# Shaping a minibinder against a CdiA tRNA nuclease domain

The surface this binder covers consists of an exposed β-strand near the start of the target chain, the loop that follows it, and one face of the neighbouring helix. The target is a tRNA nuclease CdiA C-terminal domain-containing protein from Coriobacteriia, possibly just one domain of it.

Target sequence: MGNQKGRVIIPAEANVWPHEYRCAKTLTDAGHTVEFLIASSGSRVKSADIQMDGVVWEIKCLETDKLATVEKKVRKALHQSRNAIIDSRRMKGLKTSDVERKLRTLADELKSLKRLILISKDGTVIDIKR

Starting minibinder, 76 residues: QSSERVKITFEANDVEVIIYSKDYKKALKKFKKAAKEFKKDENGEINNKLKVSSSEEGKKLLKKYIELEKKKLKKQ

Predicted complex (target, then binder):
Amino acid sequence: MGNQKGRVIIPAEANVWPHEYRCAKTLTDAGHTVEFLIASSGSRVKSADIQMDGVVWEIKCLETDKLATVEKKVRKALHQSRNAIIDSRRMKGLKTSDVERKLRTLADELKSLKRLILISKDGTVIDIKR
Amino acid sequence: QSSERVKITFEANDVEVIIYSKDYKKALKKFKKAAKEFKKDENGEINNKLKVSSSEEGKKLLKKYIELEKKKLKKQ
Repeated sequence: MGNQKGRVIIPAEANVWPHEYRCAKTLTDAGHTVEFLIASSGSRVKSADIQMDGVVWEIKCLETDKLATVEKKVRKALHQSRNAIIDSRRMKGLKTSDVERKLRTLADELKSLKRLILISKDGTVIDIKR
Repeated sequence: QSSERVKITFEANDVEVIIYSKDYKKALKKFKKAAKEFKKDENGEINNKLKVSSSEEGKKLLKKYIELEKKKLKKQ
């Protein structure tokens, strides 16, 4: 299941943080192709972070111990894309099960959210919505 | 050739990484950062298994990178 070679495409002008490289590697290990995107209108305006599966995604690699912050960041991500990836590996004070439960509730509440992926603390890619 | 892009392709830890830019200095800088990150395993250990292929511009960038690394080693 994990034998396919993943691919990451990086325009040199894209600003990519170390935890975003880690997120991309996890997605490619799961068989996805990840293409990072360049900011559309300048360094202060952030567009969606990657293209994957034919759509654009916002990546949130949050470092928080509060579920309220997770909710806030998912809602904020919708300003940039209808598709979001939440990487939980820096959420030291939160159990994966609690984050997953919160995200499933948000997926039901937020009709504008089309796709939602959770990366669990062990690196499992979980498709929360569609 | 304002529309042509420099392309560097490398493989690290079973991931194929493709870097492109209009600017070869930017492509090289990104390659050095990406290669470092993708050579790390789950434990942060660096795996030296790196396969590189590239366009003609990318080959020149690789030569430059190798020469710079050799200079750093001689200074130490």

The binder's second strand pairs with the target strand through backbone hydrogen bonds, joining binder Glu16, Ile18 and Tyr20 to target Gly6, Val8, Ile10 and Ala12. The binder's first helix lies over target Ile10, Pro18, Tyr21 and Lys25. All structures and binding effects here, however believable, are computed rather than measured. Each round mutates the best design so far, called the parent sequence, and is compared with it.

## Round 1: p.Glu16Lys/p.Ser21Trp

The pair p.Glu16Lys/p.Ser21Trp is predicted to destabilize the complex severely. In the parent sequence, binder Glu16 forms a salt bridge with target Arg7, and binder Ser21 hydrogen-bonds to target Glu13. The variant cannot be placed reliably on the target. Lysine may repel the arginine, and tryptophan may crowd the strand's end, but their effects cannot be separated.

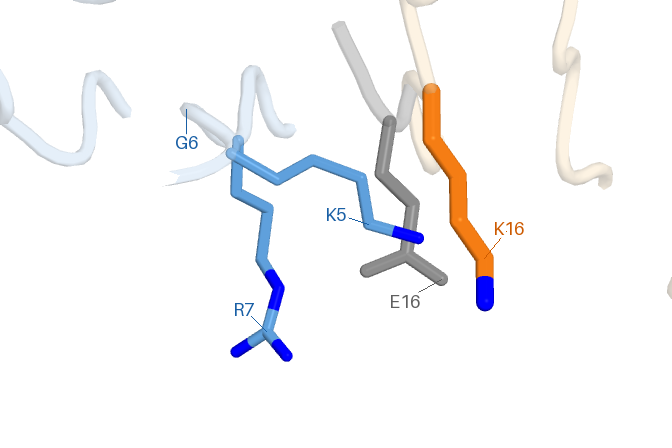
Binder p.Glu16Lys, overlaid on the earlier pose near target Lys5, Gly6 and Arg7, with the old side chain gray, the new one orange and target residues blue. Throughout, dashed lines are the polar contacts of just the one model drawn; only those that persist from model to model count as bonds in the text.

## Round 2: p.Val17His/p.Lys26Ala

With p.Val17His/p.Lys26Ala, the design comes out far behind in the prediction. Val17, on the binder's pairing strand, originally rests against target Ile10, while Lys26 in its first helix only grazes target Ala12 and Glu13. No dependable binding arrangement emerges. A larger, polar histidine in a hydrophobic contact is a plausible cause, though the alanine may contribute.

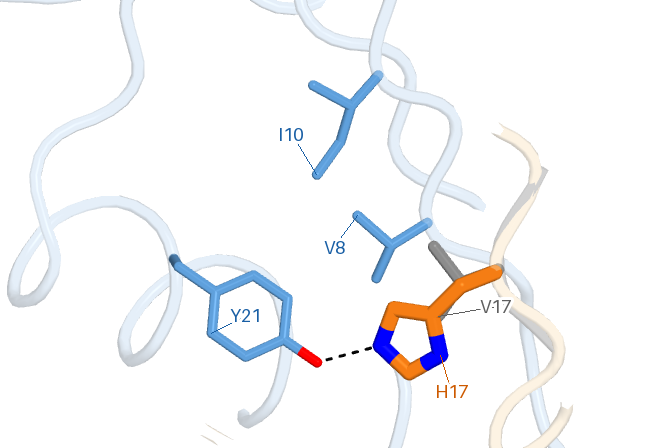
Binder p.Val17His with target Val8, Ile10 and Tyr21.

## Round 3: p.Glu16Met/p.Ser21Arg

The mutations p.Glu16Met/p.Ser21Arg are expected to hurt greatly. How the variant would sit on the target is uncertain. Methionine cannot replace the salt bridge to target Arg7, and although arginine could in principle pair with target Glu13, it needs much more room than serine. As in round 1, losing the acid, the small side chain or both could be responsible.

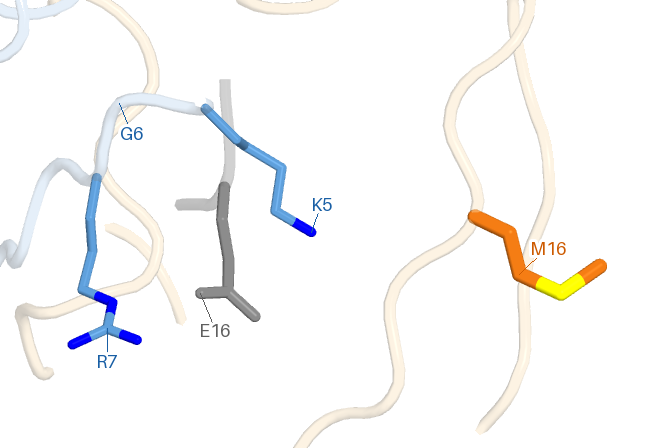
Binder p.Glu16Met, overlaid on the earlier pose beside target Lys5, Gly6 and Arg7.

## Round 4: p.Ala34Val

The mutation p.Ala34Val leaves predicted binding about the same. Ala34, in the binder's first helix, sits against target Tyr21. Valine keeps that contact and also reaches target Ile10, but binder Val17 loses its own contact with Ile10. One hydrophobic contact seems to be traded for another, and the parent sequence is retained.

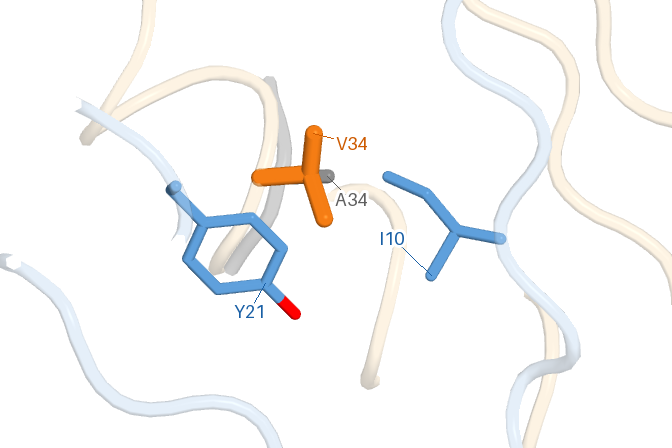
Binder p.Ala34Val with target Ile10 and Tyr21.

## Round 5: p.Ile18Phe/p.Ala34Pro

The p.Ile18Phe/p.Ala34Pro variant is a far poorer predicted binder. Binder Ile18 normally lies against target Arg7 and Ile9 in the middle of the paired strand, and binder Ala34 meets target Tyr21. The variant has no trustworthy docked structure. Proline probably disrupts the helix, since it lacks a backbone amide hydrogen, and phenylalanine may also fit poorly.

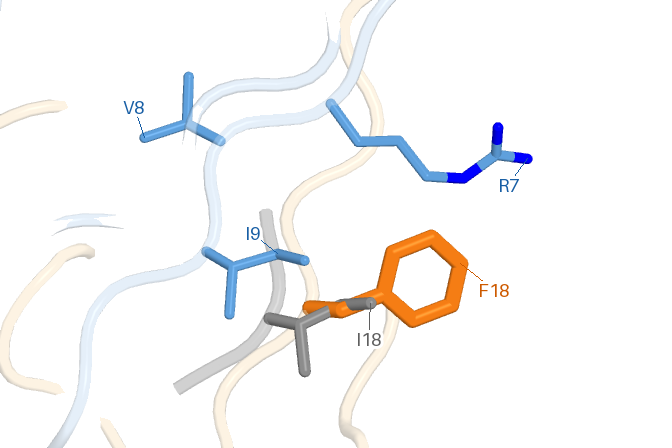
Binder p.Ile18Phe with target Arg7, Val8 and Ile9.

## Round 6: p.Tyr20His/p.Lys30Phe

Together, p.Tyr20His/p.Lys30Phe are predicted to impair binding. Binder His20 preserves the strand pairing and the contact with target Pro11, but loses target Ile9. In the binder's helix, Lys30 lies against target Ile10 and Ala12 and hydrogen-bonds to the Ala14 backbone, whereas Phe30 merely brushes the surface. These losses apparently outweigh a new salt bridge from binder Arg5 to target Glu13.

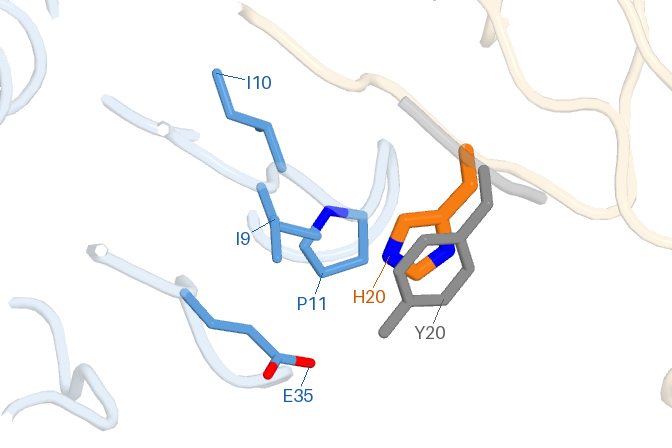
Binder p.Tyr20His with target Ile9, Ile10, Pro11 and Glu35.

## Round 7: p.Lys30Gln/p.Lys39Ile

The pair p.Lys30Gln/p.Lys39Ile is predicted to stabilize the complex. Binder Gln30 keeps the lysine's contacts and adds hydrogen bonds to target Tyr21 and the backbone of target Ala12. Its amide can both donate and accept hydrogen bonds, which likely suits this junction of loop and helix. Position 39, farther along the binder's helix, has no lasting target contact before or after.

Elsewhere, binder Asp14 and Lys33 gain hydrogen bonds to the target backbone at Gly6 and Val16, respectively, and binder Ile19 settles against target Ala12. Glutamine offers the more visible explanation, but neither mutation is tested alone. Both are carried forward in the new parent sequence.

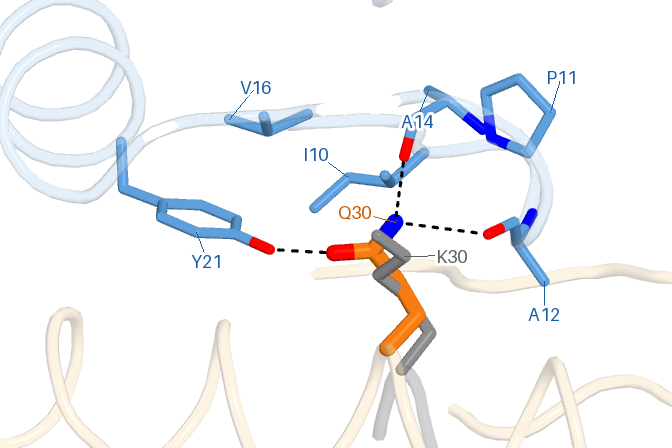
Binder p.Lys30Gln with target Ile10, Ala12, Ala14 and Tyr21.

## Round 8: p.Val15Tyr/p.Tyr20Met

With p.Val15Tyr/p.Tyr20Met, the design comes out behind in the prediction. At the start of the binder's pairing strand, Tyr15 retains valine's contact with target Lys25 and adds target Gly6. Binder Met20 keeps the backbone pairing but gives up tyrosine's packing against target Ile9 and Pro11 and its hydrogen bond to target Glu35. That loss may explain the result, although bulk at position 15 could matter too.

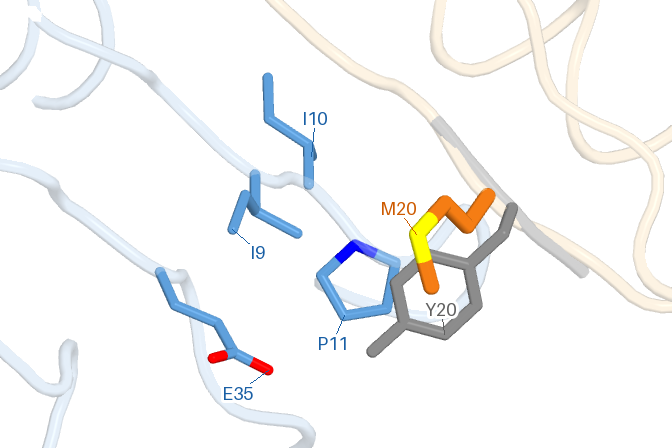
Binder p.Tyr20Met with target Ile9, Ile10, Pro11 and Glu35.

## Round 9: p.Glu11Asp/p.Tyr20Phe

The mutations p.Glu11Asp/p.Tyr20Phe are predicted to impair binding sharply. On the binder's first strand, the shorter Asp11 keeps the salt bridge to target Lys5 but no longer packs against it. Binder Phe20 covers target Ile9, Ile10 and Pro11, yet lacks the hydroxyl for bonding to target Glu35. Either loss could contribute, though such modest changes do not fully explain so large a drop.

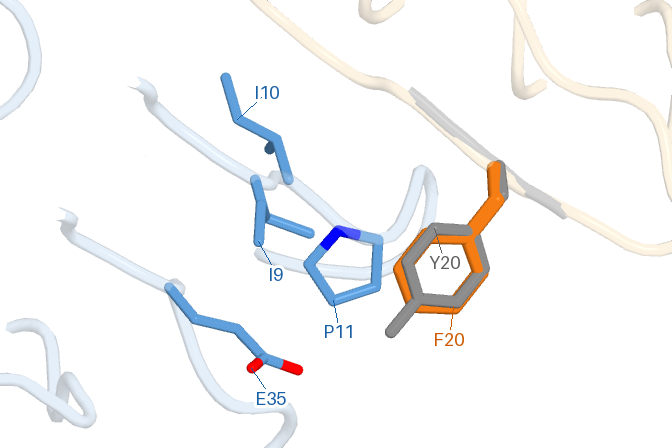
Binder p.Tyr20Phe with target Ile9, Ile10, Pro11 and Glu35.

## Round 10: p.Lys40Leu

On its own, p.Lys40Leu is expected to hurt badly. This binder loop position only skims target Lys25, whether lysine or leucine. The losses appear along the paired strand, where binder Asp14 no longer bonds to target Gly6, and binder Val17 and Ile18 lose their packing against target Ile10 and Arg7, respectively. Leucine may alter the loop and shift the binder, but its own contacts offer no explanation.

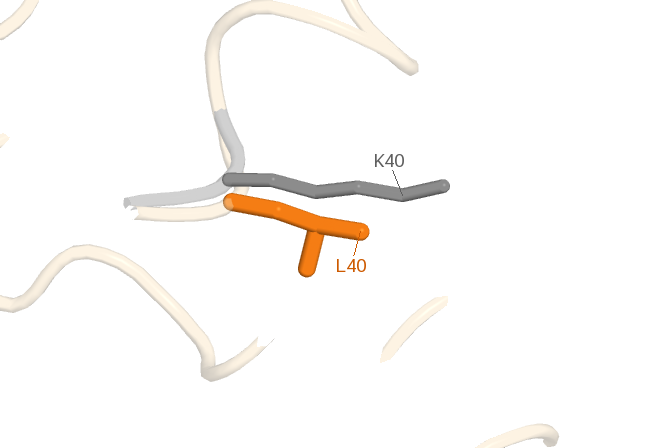
Binder p.Lys40Leu, with no target residue close enough to draw.

## Round 11: p.Gln30Tyr/p.Phe38Leu

The p.Gln30Tyr/p.Phe38Leu variant is a much poorer predicted binder. In the parent sequence, binder Gln30 hydrogen-bonds to the target loop and Tyr21, while binder Phe38 spans target Val8, Tyr21 and Lys25. The variant's placement is unresolved. Tyrosine may be unable to reproduce the amide's bonds, and leucine may cover less of the hydrophobic patch, so both ends of the helix contact could suffer.

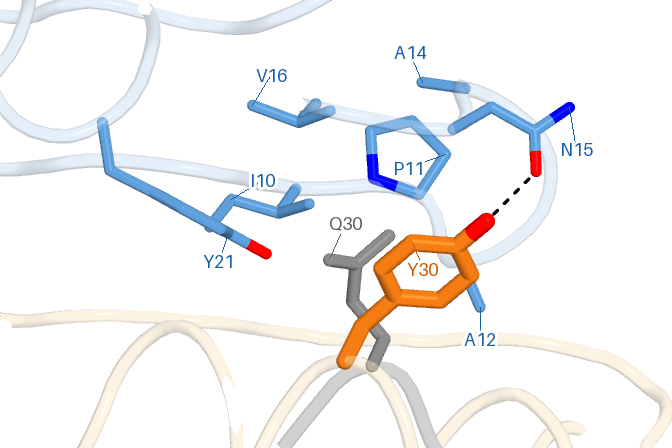
Binder p.Gln30Tyr with target Ile10, Ala12, Ala14 and Tyr21.

## Round 12: p.Lys71Glu

The mutation p.Lys71Glu is predicted to improve binding. Position 71 lies in the binder's second helix, and neither side chain makes a persistent target contact, so the interface does not explain the gain. Reversing a charge in this lysine-rich helix might ease repulsion within the binder or with the target's basic residues. Glu71 joins Gln30 and Ile39 in the parent sequence.

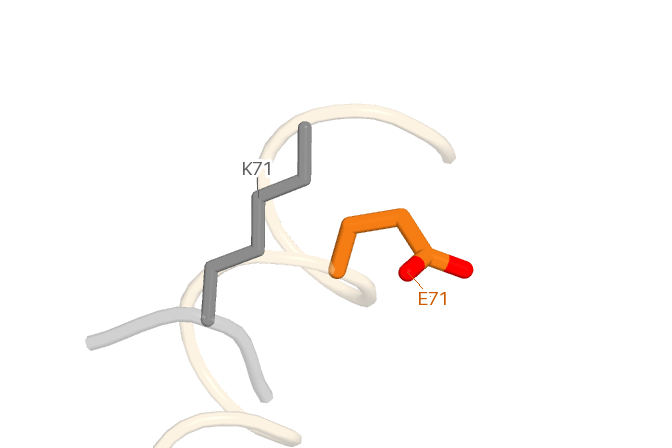
Binder p.Lys71Glu, with the two designs overlaid and no target residue close enough to draw.

## Round 13: p.Val15Thr

Introducing p.Val15Thr is predicted to destabilize the complex. Binder Val15 leans on target Lys25, whereas threonine makes only glancing contact with target Gly6, Val8, Thr28 and Asp29. Binder Ile19 gains contact with target Ile10, evidently without compensating. Threonine swaps a methyl group for a hydroxyl, so the result suggests that the hydrocarbon stem of Lys25 prefers a nonpolar neighbour.

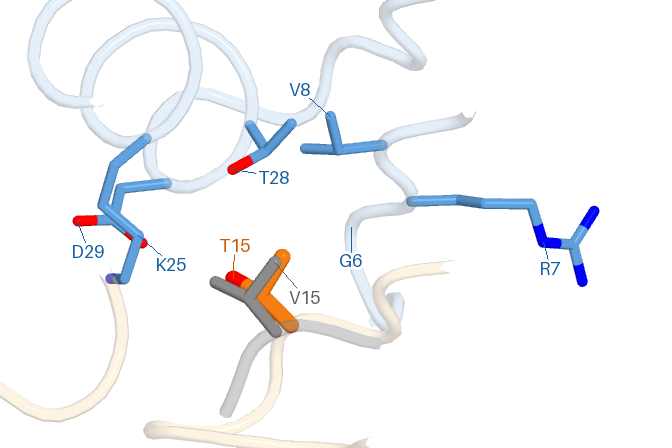
Binder p.Val15Thr with target Gly6, Val8, Lys25, Thr28 and Asp29.

## Round 14: p.Glu4Asp/p.Asn13Asp

The combination p.Glu4Asp/p.Asn13Asp comes out behind in the prediction. Both lie in binder loops. Position 4 has no regular target contact in either form, and Asp13 loses asparagine's faint touch on target Lys25. Binder Val15 shifts from target Lys25 to Thr28, and binder Glu11 and Tyr20 lose packing against target Lys5 and Ile10, respectively, although binder Ile19 gains Ile10. This round alone cannot assign the effect to either mutation.

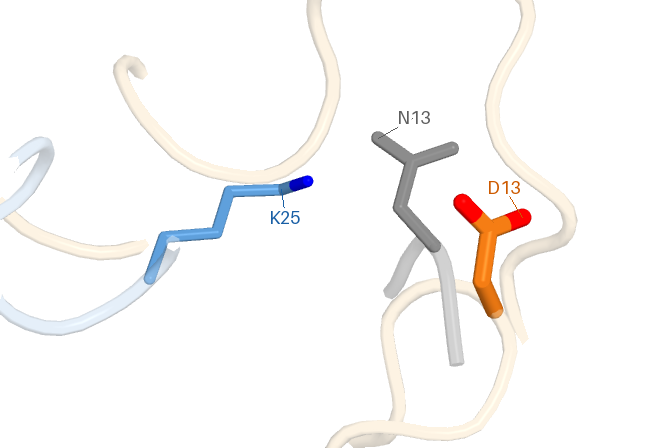
Binder p.Asn13Asp with target Lys25.

## Round 15: p.Asn13Asp

By itself, p.Asn13Asp is expected to hurt. Binder Asp13 now grazes target Lys5 instead of Lys25, and binder Val15 again moves from target Lys25 to Thr28. Binder Lys26 also loses target Glu13. New contacts, including a salt bridge from binder Glu37 to target Arg22, do not make up the difference. The mutation is thus enough to lower predicted binding without the change at position 4, perhaps by repositioning the turn before the pairing strand.

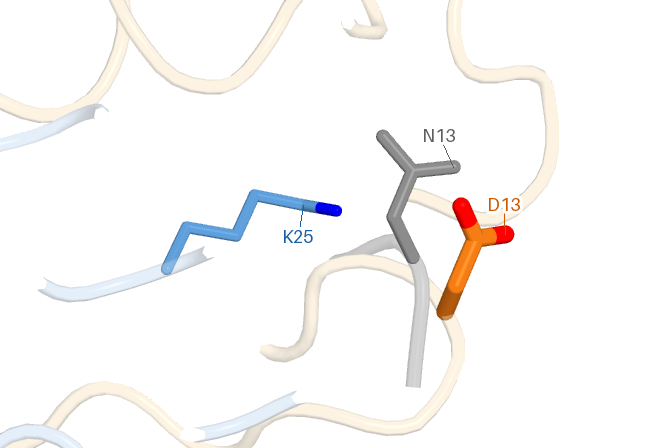
Binder p.Asn13Asp, as a single mutation, with target Lys25.

## Round 16: p.Glu11Asp/p.Ala34Gly

The p.Glu11Asp/p.Ala34Gly variant is a poorer predicted binder. Binder Asp11 again keeps only the salt bridge to target Lys5, and binder Gly34 scarcely reaches target Tyr21. Binder Val15, Val17 and Ile19 lose their usual packing partners, while new contacts appear, including binder Val17 with target Val8. Glycine removes a methyl group and may loosen the helix, but the shortened acid could share responsibility.

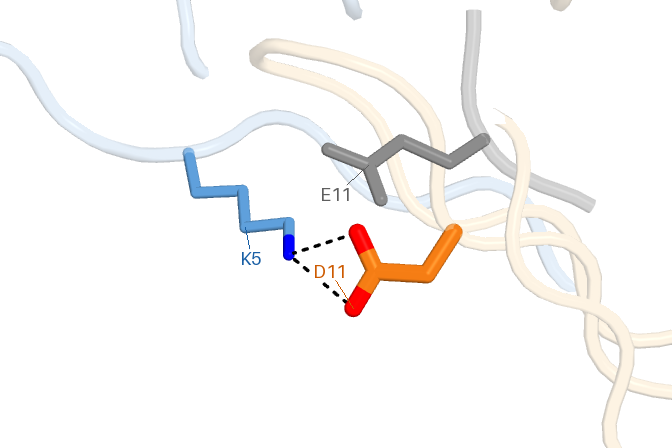
Binder p.Glu11Asp beside target Lys5, with the two designs overlaid.

## Round 17: p.Thr9Pro/p.Lys40Leu

The pair p.Thr9Pro/p.Lys40Leu is predicted to destabilize the complex strongly. Neither binder position holds a consistent target contact before or after. Binder Ile19 loses target Ala12, while binder Tyr20 gains a hydrogen bond to target Glu35, which hardly explains the drop. Proline may disturb the binder's first strand, and the leucine is already costly alone in round 10.

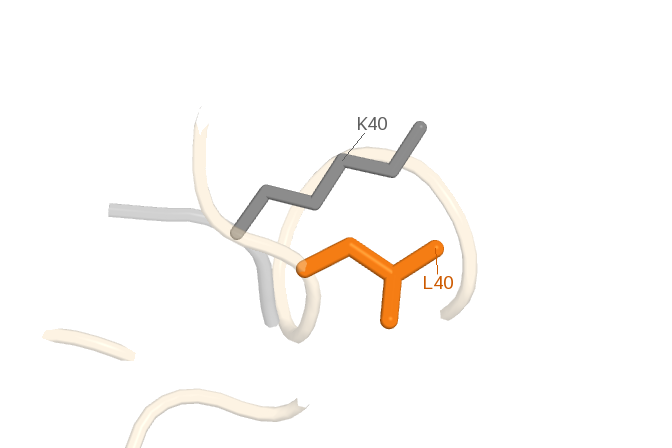
Binder p.Lys40Leu, with no target residue within drawing range.

## The resulting design

The best design comes from round 12 and carries p.Lys30Gln/p.Lys39Ile/p.Lys71Glu. It is a far better predicted binder than the starting design, and its interface is modelled with confidence.

Final sequence: QSSERVKITFEANDVEVIIYSKDYKKALKQFKKAAKEFIKDENGEINNKLKVSSSEEGKKLLKKYIELEKEKLKKQ

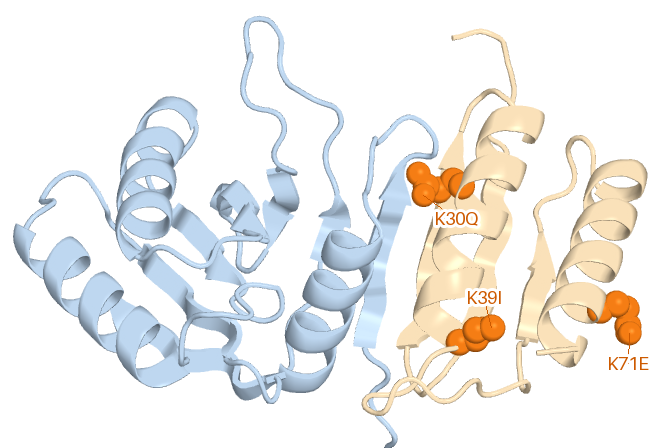
The whole final complex, with the target pale blue, the binder pale orange and side chains that differ from the start as orange spheres.

## What this target wants from a binder

The predictions favor a strand whose backbone, at binder positions 14, 16, 18 and 20, pairs with the target between Gly6 and Ala12. The favored design presents Glu11 and Glu16 to target Lys5 and Arg7, nonpolar Val15 to target Lys25, and β-branched hydrophobic residues at positions 17 to 19. Binder Tyr20 covers target Ile9 through Pro11, and small, polar Ser21 meets target Glu13. Most of these preferences rest on modelled contacts or paired mutations, so their individual weights are uncertain.

On the binder's helix, the predictions favor a hydrogen-bonding amide at position 30, alanine or valine at 34 against target Tyr21, and an aromatic ring at 38 across target Val8, Tyr21 and Lys25. Away from the interface, glutamate is favored over lysine at binder position 71.

The single mutations argue against threonine at binder position 15, aspartate at 13 and leucine at 40. With less certainty, the paired ones argue against aromatic residues at 30, bulky ones at 21, shortening Glu11, replacing Glu16 or Tyr20, and putting proline at 9 or proline or glycine at 34.